Mutations at the interface between a nanobody and mannose-6-phosphate isomerase

The target is an archaeal mannose-6-phosphate isomerase. Its binding site combines exposed strand residues with neighbouring loops near both ends of the chain, and the binder is a nanobody. All structures and binding outcomes here are computed, not measured.

Target sequence: MISIFDLKEKMNEVKGKHCSPIDIALVNDQVVRMSYIDGEFHWHKHTDQDELFYILKGKLVIQLKNQQDLTLSEGQIAVIPKGLEHCPKSVEPTYVLLFEPLSLKTRGD

Starting nanobody: QVQLVETGGGLVQPGGSLRLSCTASGFSISDKSMTWYRQAPGKQRELVAVILSTLNQKNYTDSVRGRFTISRDNTKNMVYLQMNSLKPEDTAVYYCNVLHDDSWGQGTQVTVSS

Folding the sequences together gives this model.
Amino acid sequence: MISIFDLKEKMNEVKGKHCSPIDIALVNDQVVRMSYIDGEFHWHKHTDQDELFYILKGKLVIQLKNQQDLTLSEGQIAVIPKGLEHCPKSVEPTYVLLFEPLSLKTRGD
Amino acid sequence: QVQLVETGGGLVQPGGSLRLSCTASGFSISDKSMTWYRQAPGKQRELVAVILSTLNQKNYTDSVRGRFTISRDNTKNMVYLQMNSLKPEDTAVYYCNVLHDDSWGQGTQVTVSS
Repeated sequence: MISIFDLKEKMNEVKGKHCSPIDIALVNDQVVRMSYIDGEFHWHKHTDQDELFYILKGKLVIQLKNQQDLTLSEGQIAVIPKGLEHCPKSVEPTYVLLFEPLSLKTRGD
Repeated sequence: QVQLVETGGGLVQPGGSLRLSCTASGFSISDKSMTWYRQAPGKQRELVAVILSTLNQKNYTDSVRGRFTISRDNTKNMVYLQMNSLKPEDTAVYYCNVLHDDSWGQGTQVTVSS
């Protein structure tokens, strides 16, 4: 049976839970996650993983090490390449869909 | 204190079966996606199976698909790995973990020897 996931229902589930993502669906060796961001995360990297950000609602600034920051508005996608140090932040409630590998080192190196 | 303890490993002949158990304490697994990993001597730790908190969606690495089954019992705070048709290449220390967490317990040794 193919499941249908309503992202608006998932948005209600994560609302107010800063950087505490939920796992929505498996796609091969990747997982679709949703995160609520209202504030600043911390600087980090994923040594072996690219990470896709898709802004469902709100506005996200992805601060990048030694590069211009990315500003993503509702409906925009960016892929942060493996090894690139970054720190997401928002000044308003922002809902982000993430697509990232199931396996491997979530903290990086 | 948060803890995951793996049990059920042992020595088994090729073609045999084992059931691994993972007991969680200090937190509830009910809203967590859970994994089994394995590490053979001299190899990197590799994902074996995952079960998402959402609808208990499951996936497996190709080498175990159709032979291994991940399951969970949220009321007992436990995760299981049923391993059937075991092969020598399944020999490893098996670990359970929360998806994307990098804290590892001692694991449980599985040895498949002809």

Numbering is sequential along each chain and follows no antibody scheme. The nanobody's CDR2 lies along the target strand from Asp23 to Leu26 and reaches target Phe5, while CDR3 meets target Arg33 and Leu102. Each variant is compared with the template, the best design so far. Mutations always refer to the binder.

The Thr54Ile mutation in CDR2 severely compromises predicted affinity. Thr54 packs against target Phe5 and Ile24 and hydrogen-bonds to the backbone of Asp23. Isoleucine keeps the branched shape but has no hydroxyl. The variant cannot be placed reliably on the target, so blaming the lost bond is an inference.

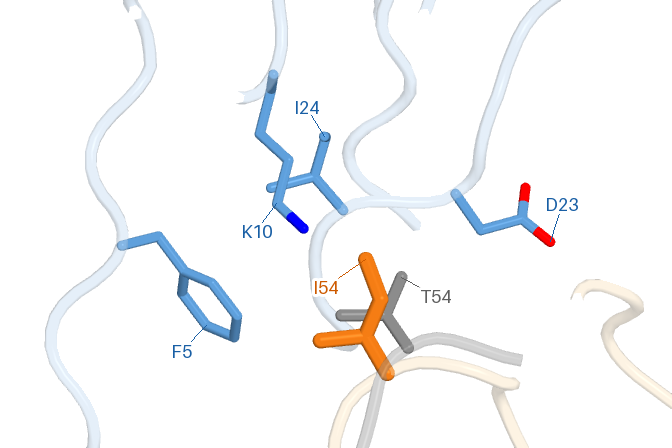
Thr54Ile near target Phe5, Asp23 and Ile24, with the old side chain gray, the new one orange and target residues blue. The close-ups each come from a single predicted structure, whose polar contacts are dashed; a bond that most other predictions lack is treated as absent in the text.

Benchmarked against the template, Thr54Val+Asp102Gln ranks far lower for predicted binding. Valine matches threonine in size but cannot make its side-chain hydrogen bond, while binder Asp102, in CDR3, has no consistent contact to lose. No dependable binding mode emerges, and the two effects cannot be separated.

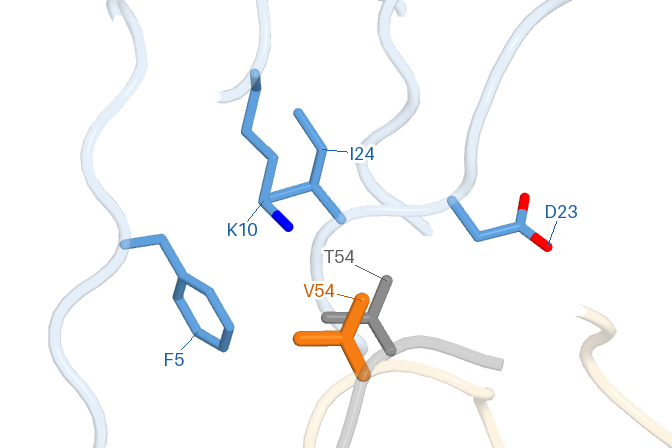
Thr54Val near target Phe5, Asp23 and Ile24.

With Thr54Tyr+Asp102His in place, predicted binding is much weaker, and the modelled complex is again uncertain. Tyrosine's hydroxyl lies beyond a bulky ring and probably cannot stand in for threonine's, although the histidine may also contribute.

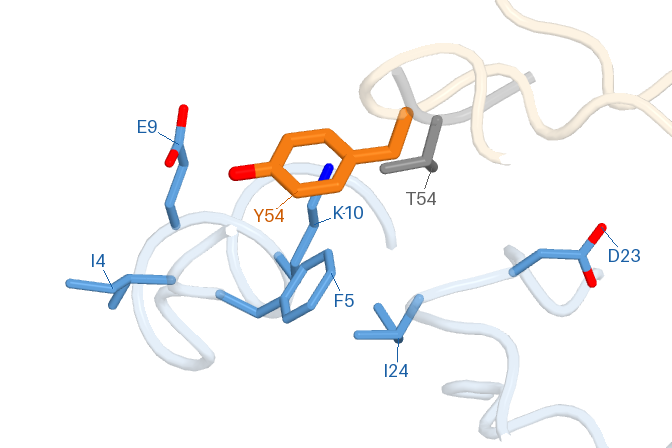
Thr54Tyr near target Ile4, Phe5, Asp23 and Ile24.

The Leu52Gln mutation in CDR2 sharply reduces predicted affinity. Leu52 rests on target Asp23, Ala25, Leu26 and Val31. The variant's placement is uncertain, but a polar amide would be expected to suit this largely nonpolar patch poorly.

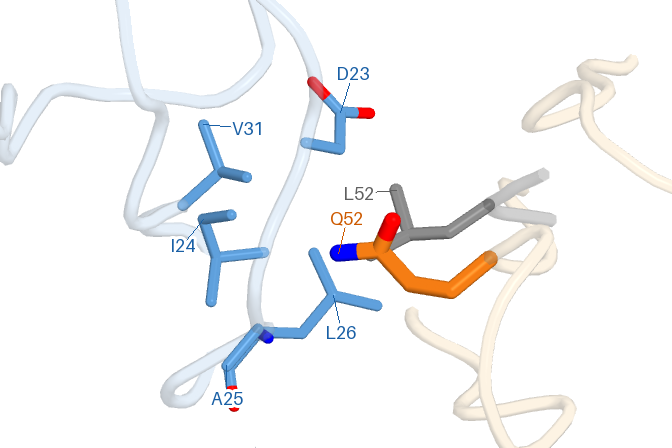
Leu52Gln near target Asp23, Ala25, Leu26 and Val31.

The Leu52Met variant ranks below the template for predicted binding and likewise lacks a reliable placement. Methionine is nonpolar and costs less than glutamine, but it is longer and more flexible than leucine, suggesting that shape matters here too.

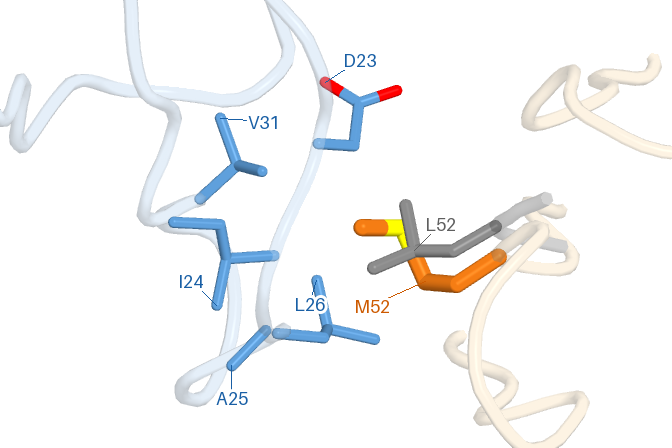
Leu52Met near target Asp23, Ala25, Leu26 and Val31.

With Asn59Tyr in CDR2, predicted binding is stronger. Asparagine offers a hydrogen bond to the backbone of target Asn28, whereas tyrosine packs against Leu26, Asn28, Asp29 and Leu102. The broad ring plausibly gains more by covering this surface than is lost with that bond and with binder Val50's contact to Leu26. This variant becomes the template.

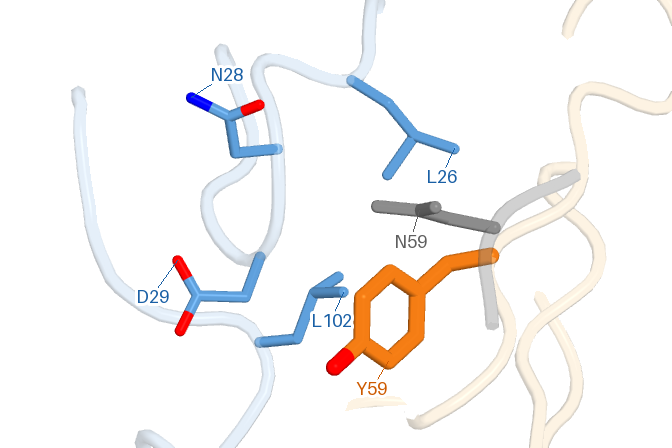
Asn59Tyr near target Leu26, Asn28, Asp29 and Leu102.

The Asp101Asn mutation in CDR3 greatly compromises predicted affinity, although neither residue touches the target consistently. Binder His100 loses hydrogen bonds to the backbone of target Pro101 and Leu102, and framework Leu47 leaves Leu102, while binder Gln57 gains contact with Phe5. The aspartate may help to hold CDR3 in shape.

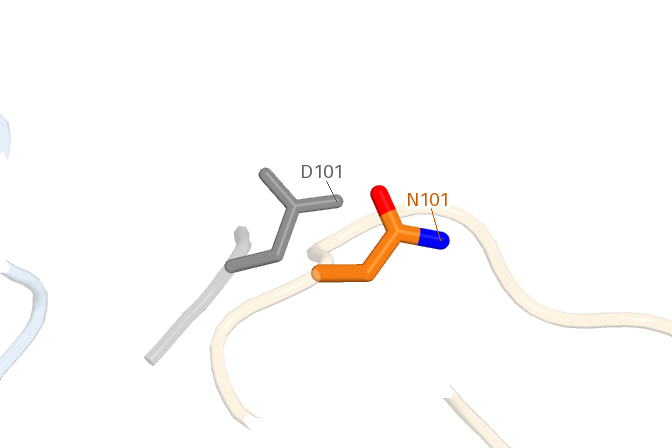
Asp101Asn, with no target residue near enough to draw.

Benchmarked against the template, Thr54Val alone ranks lower for predicted binding. Valine still touches target Phe5 but loses Ile24 and the bond to the Asp23 backbone, and binder His100 loses its bond to Pro101. Since valine essentially swaps a hydroxyl for a methyl, the hydroxyl appears to be important.

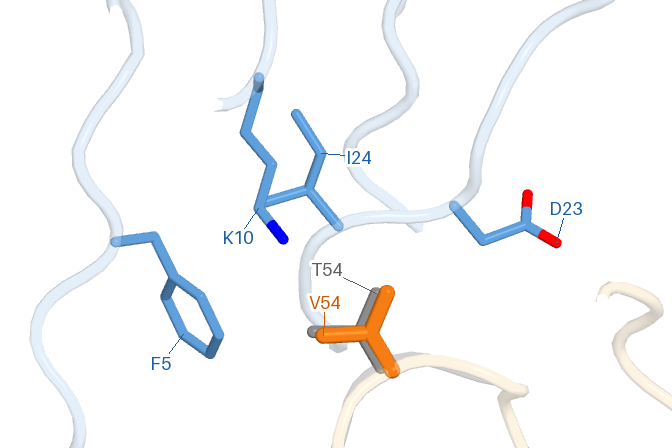
Thr54Val near target Phe5, Asp23 and Ile24.

With Ser33Lys+Leu99Asn in place, predicted binding is weaker. In CDR1, lysine replaces serine's hydrogen bond to target Asp23 with a salt bridge, but brings positive charge close to target Arg33. In CDR3, asparagine gives up leucine's packing on target Leu102. Binder Leu47, Leu52 and Thr54 also lose contacts, and either mutation could be responsible.

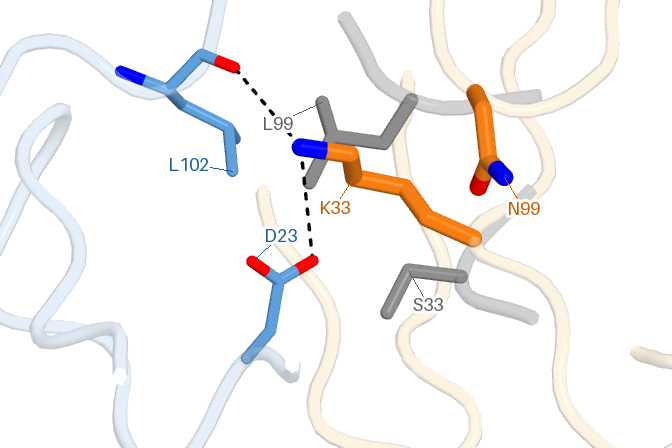
Ser33Lys+Leu99Asn near target Asp23 and Leu102.

The His100Val mutation in CDR3 lowers predicted affinity. Histidine packs against target Arg33, Glu100, Leu102 and Leu104, and hydrogen-bonds to Arg33 and the backbone of the loop around Leu102. Valine only grazes the site, presumably because it is short and has no polar group to offer.

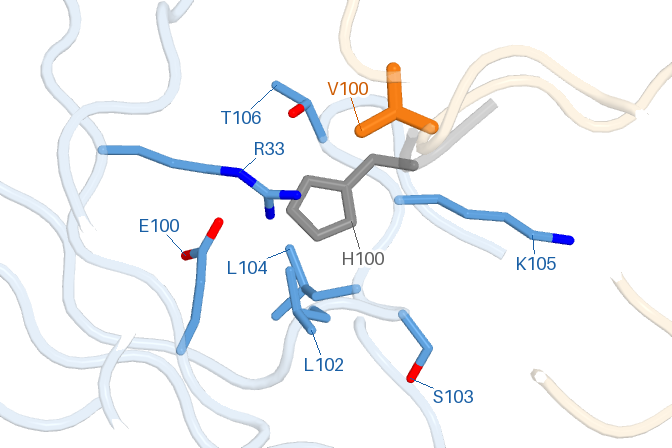
His100Val near target Arg33 and the loop from Glu100 to Thr106.

The Thr54Met+Leu55Phe variant ranks far below the template for predicted binding. Both original CDR2 residues touch target Phe5, and their larger replacements yield no trustworthy complex. Crowding or the missing hydroxyl could explain this, but neither mutation is isolated.

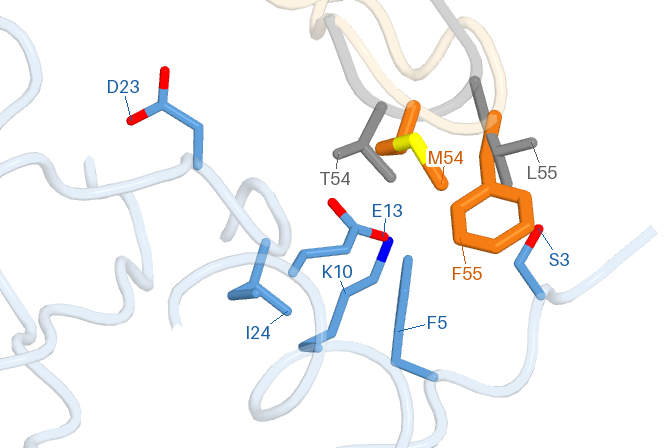
Thr54Met+Leu55Phe near target Ser3, Phe5, Asp23 and Ile24.

With Leu99Pro in place, predicted binding is much weaker. Proline abandons target Leu102 and only brushes Arg33 and Lys105. Binder His100 trades its bonds to Arg33 and Pro101 for bonds to Asp23 and Thr106, suggesting that the rigid proline redirects CDR3 as well as removing a nonpolar contact.

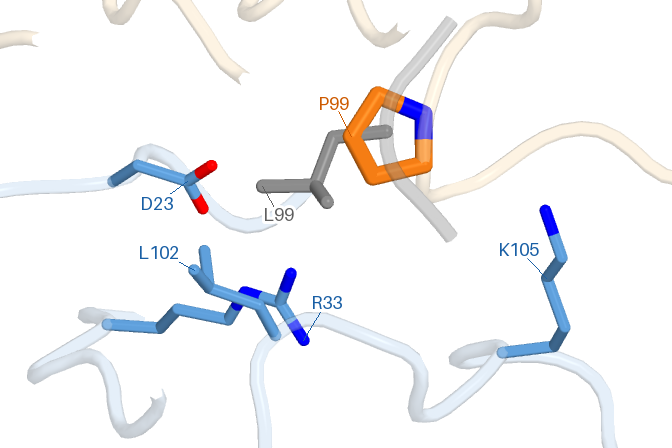
Leu99Pro near target Asp23, Arg33, Leu102 and Lys105.

The Ser33Arg+Val50Asn pair strongly compromises predicted affinity. The arginine forms a salt bridge with target Asp23 and reaches Leu102 but, like lysine, approaches the positive target Arg33. Asparagine at CDR2 position 50 still touches Leu102, now setting a polar group against it, while binder Leu47 and Leu99 lose that contact. Charge repulsion and poorer packing are both plausible causes.

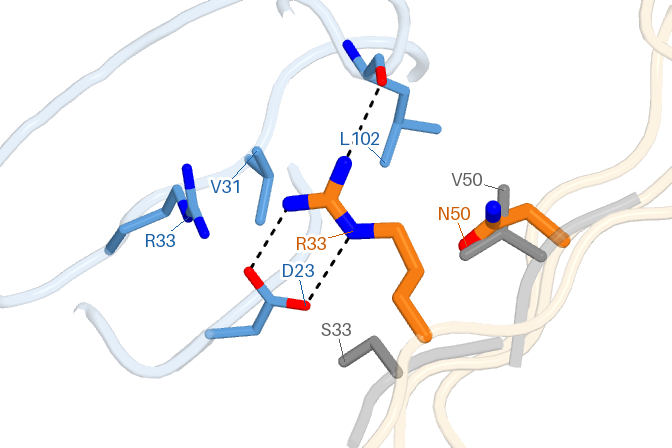
Ser33Arg+Val50Asn near target Asp23, Val31, Arg33 and Leu102.

Benchmarked against the template, Leu55Arg+His100Gln ranks higher for predicted binding. Arg55 retains leucine's packing on target Phe5 and adds a hydrogen bond to the Ile4 backbone. Gln100 exchanges histidine's contacts around target Arg33 and Leu102 for packing and hydrogen bonds at Lys105 and Thr106. Both long polar side chains seem suited to these loops, even though binder Leu47 and Leu99 lose target Leu102. Neither can be credited alone, and both are carried forward.

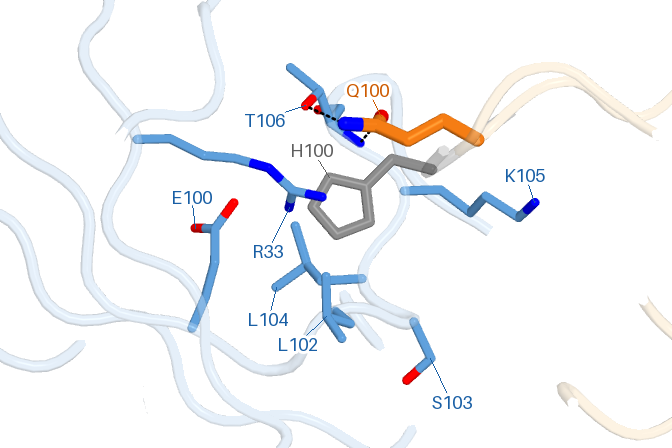
His100Gln near target Arg33, Leu102, Lys105 and Thr106.

With Lys58Phe in CDR2, predicted binding is stronger. Both residues only graze target Leu26, so direct contact does not explain the gain. Elsewhere, Thr54 moves its hydrogen bond from the backbone of target Asp23 to that of Ile24, which binder Gln57 releases. The Arg55 backbone bonds to target Ser3, and Leu99 regains Leu102, hinting at a resettled interface. This variant becomes the template.

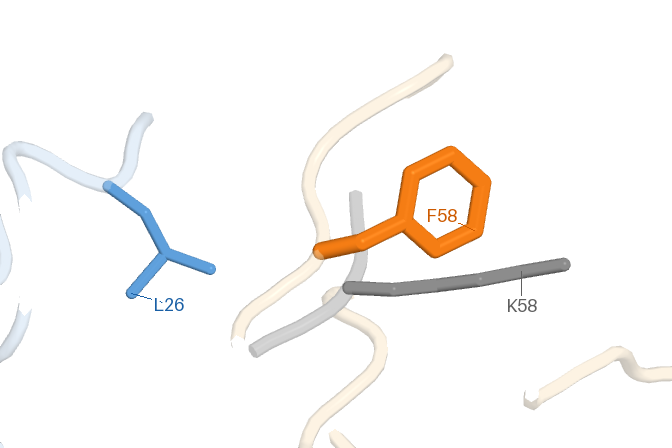
Lys58Phe near target Leu26.

The Ser28Thr mutation in CDR1 sharply reduces predicted affinity. Neither residue makes a lasting target contact. Arg55 loses its bond to target Ser3 and Gln57 regains one to Ile24, but these shifts do not account for so large a loss.

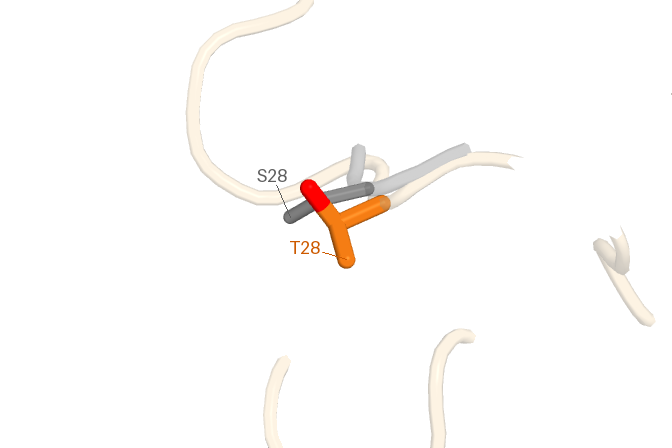
Ser28Thr, with no target residue near enough to draw.

The Thr54Leu variant ranks far below the template for predicted binding. Leucine keeps target Phe5 and Ile24 and reaches the helical Lys10, but cannot make threonine's bond to the Ile24 backbone. Binder Arg55, Tyr59 and Leu99 also lose contacts. Extra packing apparently does not make up for the hydroxyl.

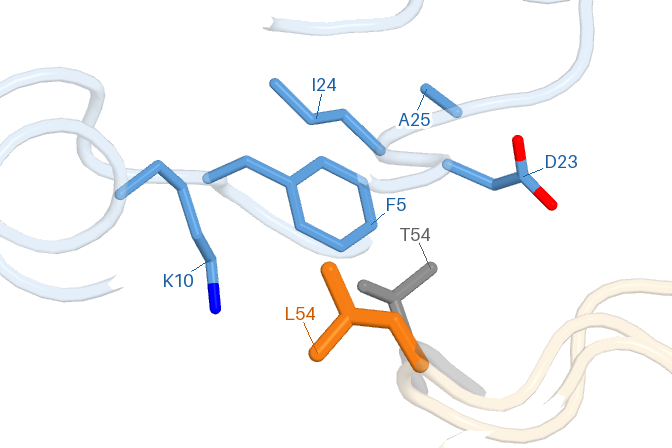
Thr54Leu near target Phe5, Lys10 and Ile24.

With Val50Met in place, predicted binding is much weaker. Methionine adds target Leu26 to valine's contact with Leu102, yet Thr54 loses packing on Ile24, Arg55 its bond to Ser3, and Tyr59 its contact with Asn28. The longer side chain may push the rest of CDR2 out of position.

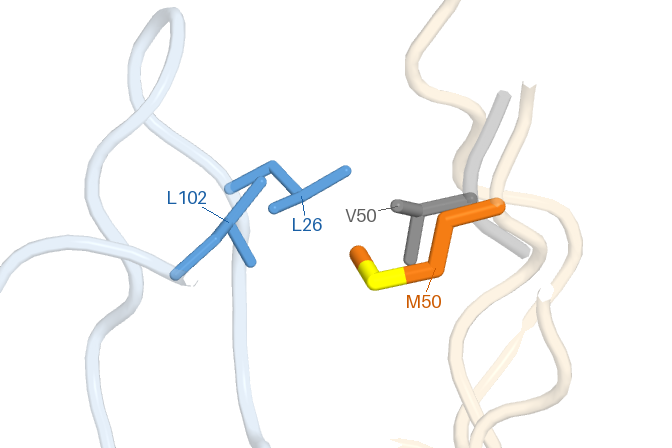
Val50Met near target Leu26 and Leu102.

The Ser30Arg+Asp31Thr pair leaves predicted affinity about the same. These CDR1 positions make no consistent target contact before or after, which may explain why the change in charge is tolerated. The template is retained.

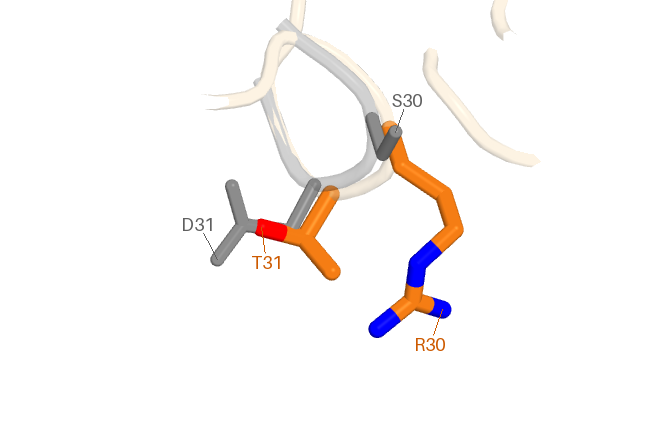
Ser30Arg+Asp31Thr, with no target residue near enough to draw.

The best design overall carries Leu55Arg+Lys58Phe+Asn59Tyr+His100Gln. Its predicted binding is far stronger than that of the starting nanobody, and its interface is modelled with confidence.

Final nanobody: QVQLVETGGGLVQPGGSLRLSCTASGFSISDKSMTWYRQAPGKQRELVAVILSTRNQFYYTDSVRGRFTISRDNTKNMVYLQMNSLKPEDTAVYYCNVLQDDSWGQGTQVTVSS

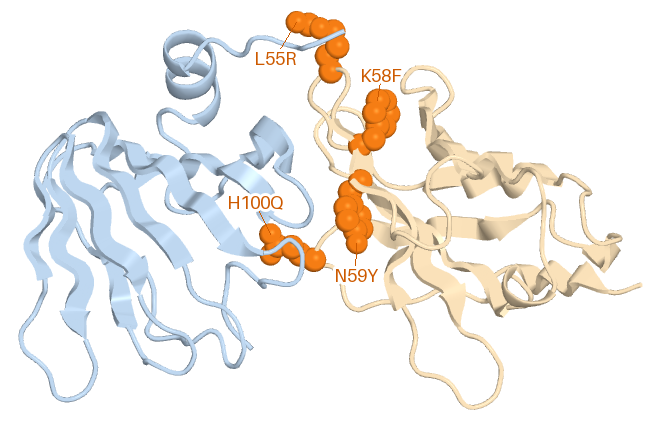
The final complex, with the target pale blue, the binder pale orange and the side chains that differ from the start as orange spheres.

The predictions favor an interface carried by CDR2, with leucine at 52 over target Ala25 and Leu26, threonine at 54 bonded to the strand backbone, and Gln57 against the same strand. Target Leu102 is best covered by a compact valine at 50, an aromatic ring at 59 and leucine at 99, while a small serine at 33 meets target Asp23. Toward the target's two ends, the favored pair is Arg55 and Gln100, with Gln100 engaging Lys105 and Thr106 and binder Asp102 forming a salt bridge to Lys105. Phenylalanine is preferred at 58, apparently for indirect reasons.

The predictions disfavor every tested replacement at 52 and 54, methionine at 50, proline at 99 and valine at 100. Positive charge at 33 is also suspect, though tested only in pairs. Binder Ser28 and Asp101 are best retained, since even conservative changes at these positions, which do not steadily touch the target, carry large predicted costs.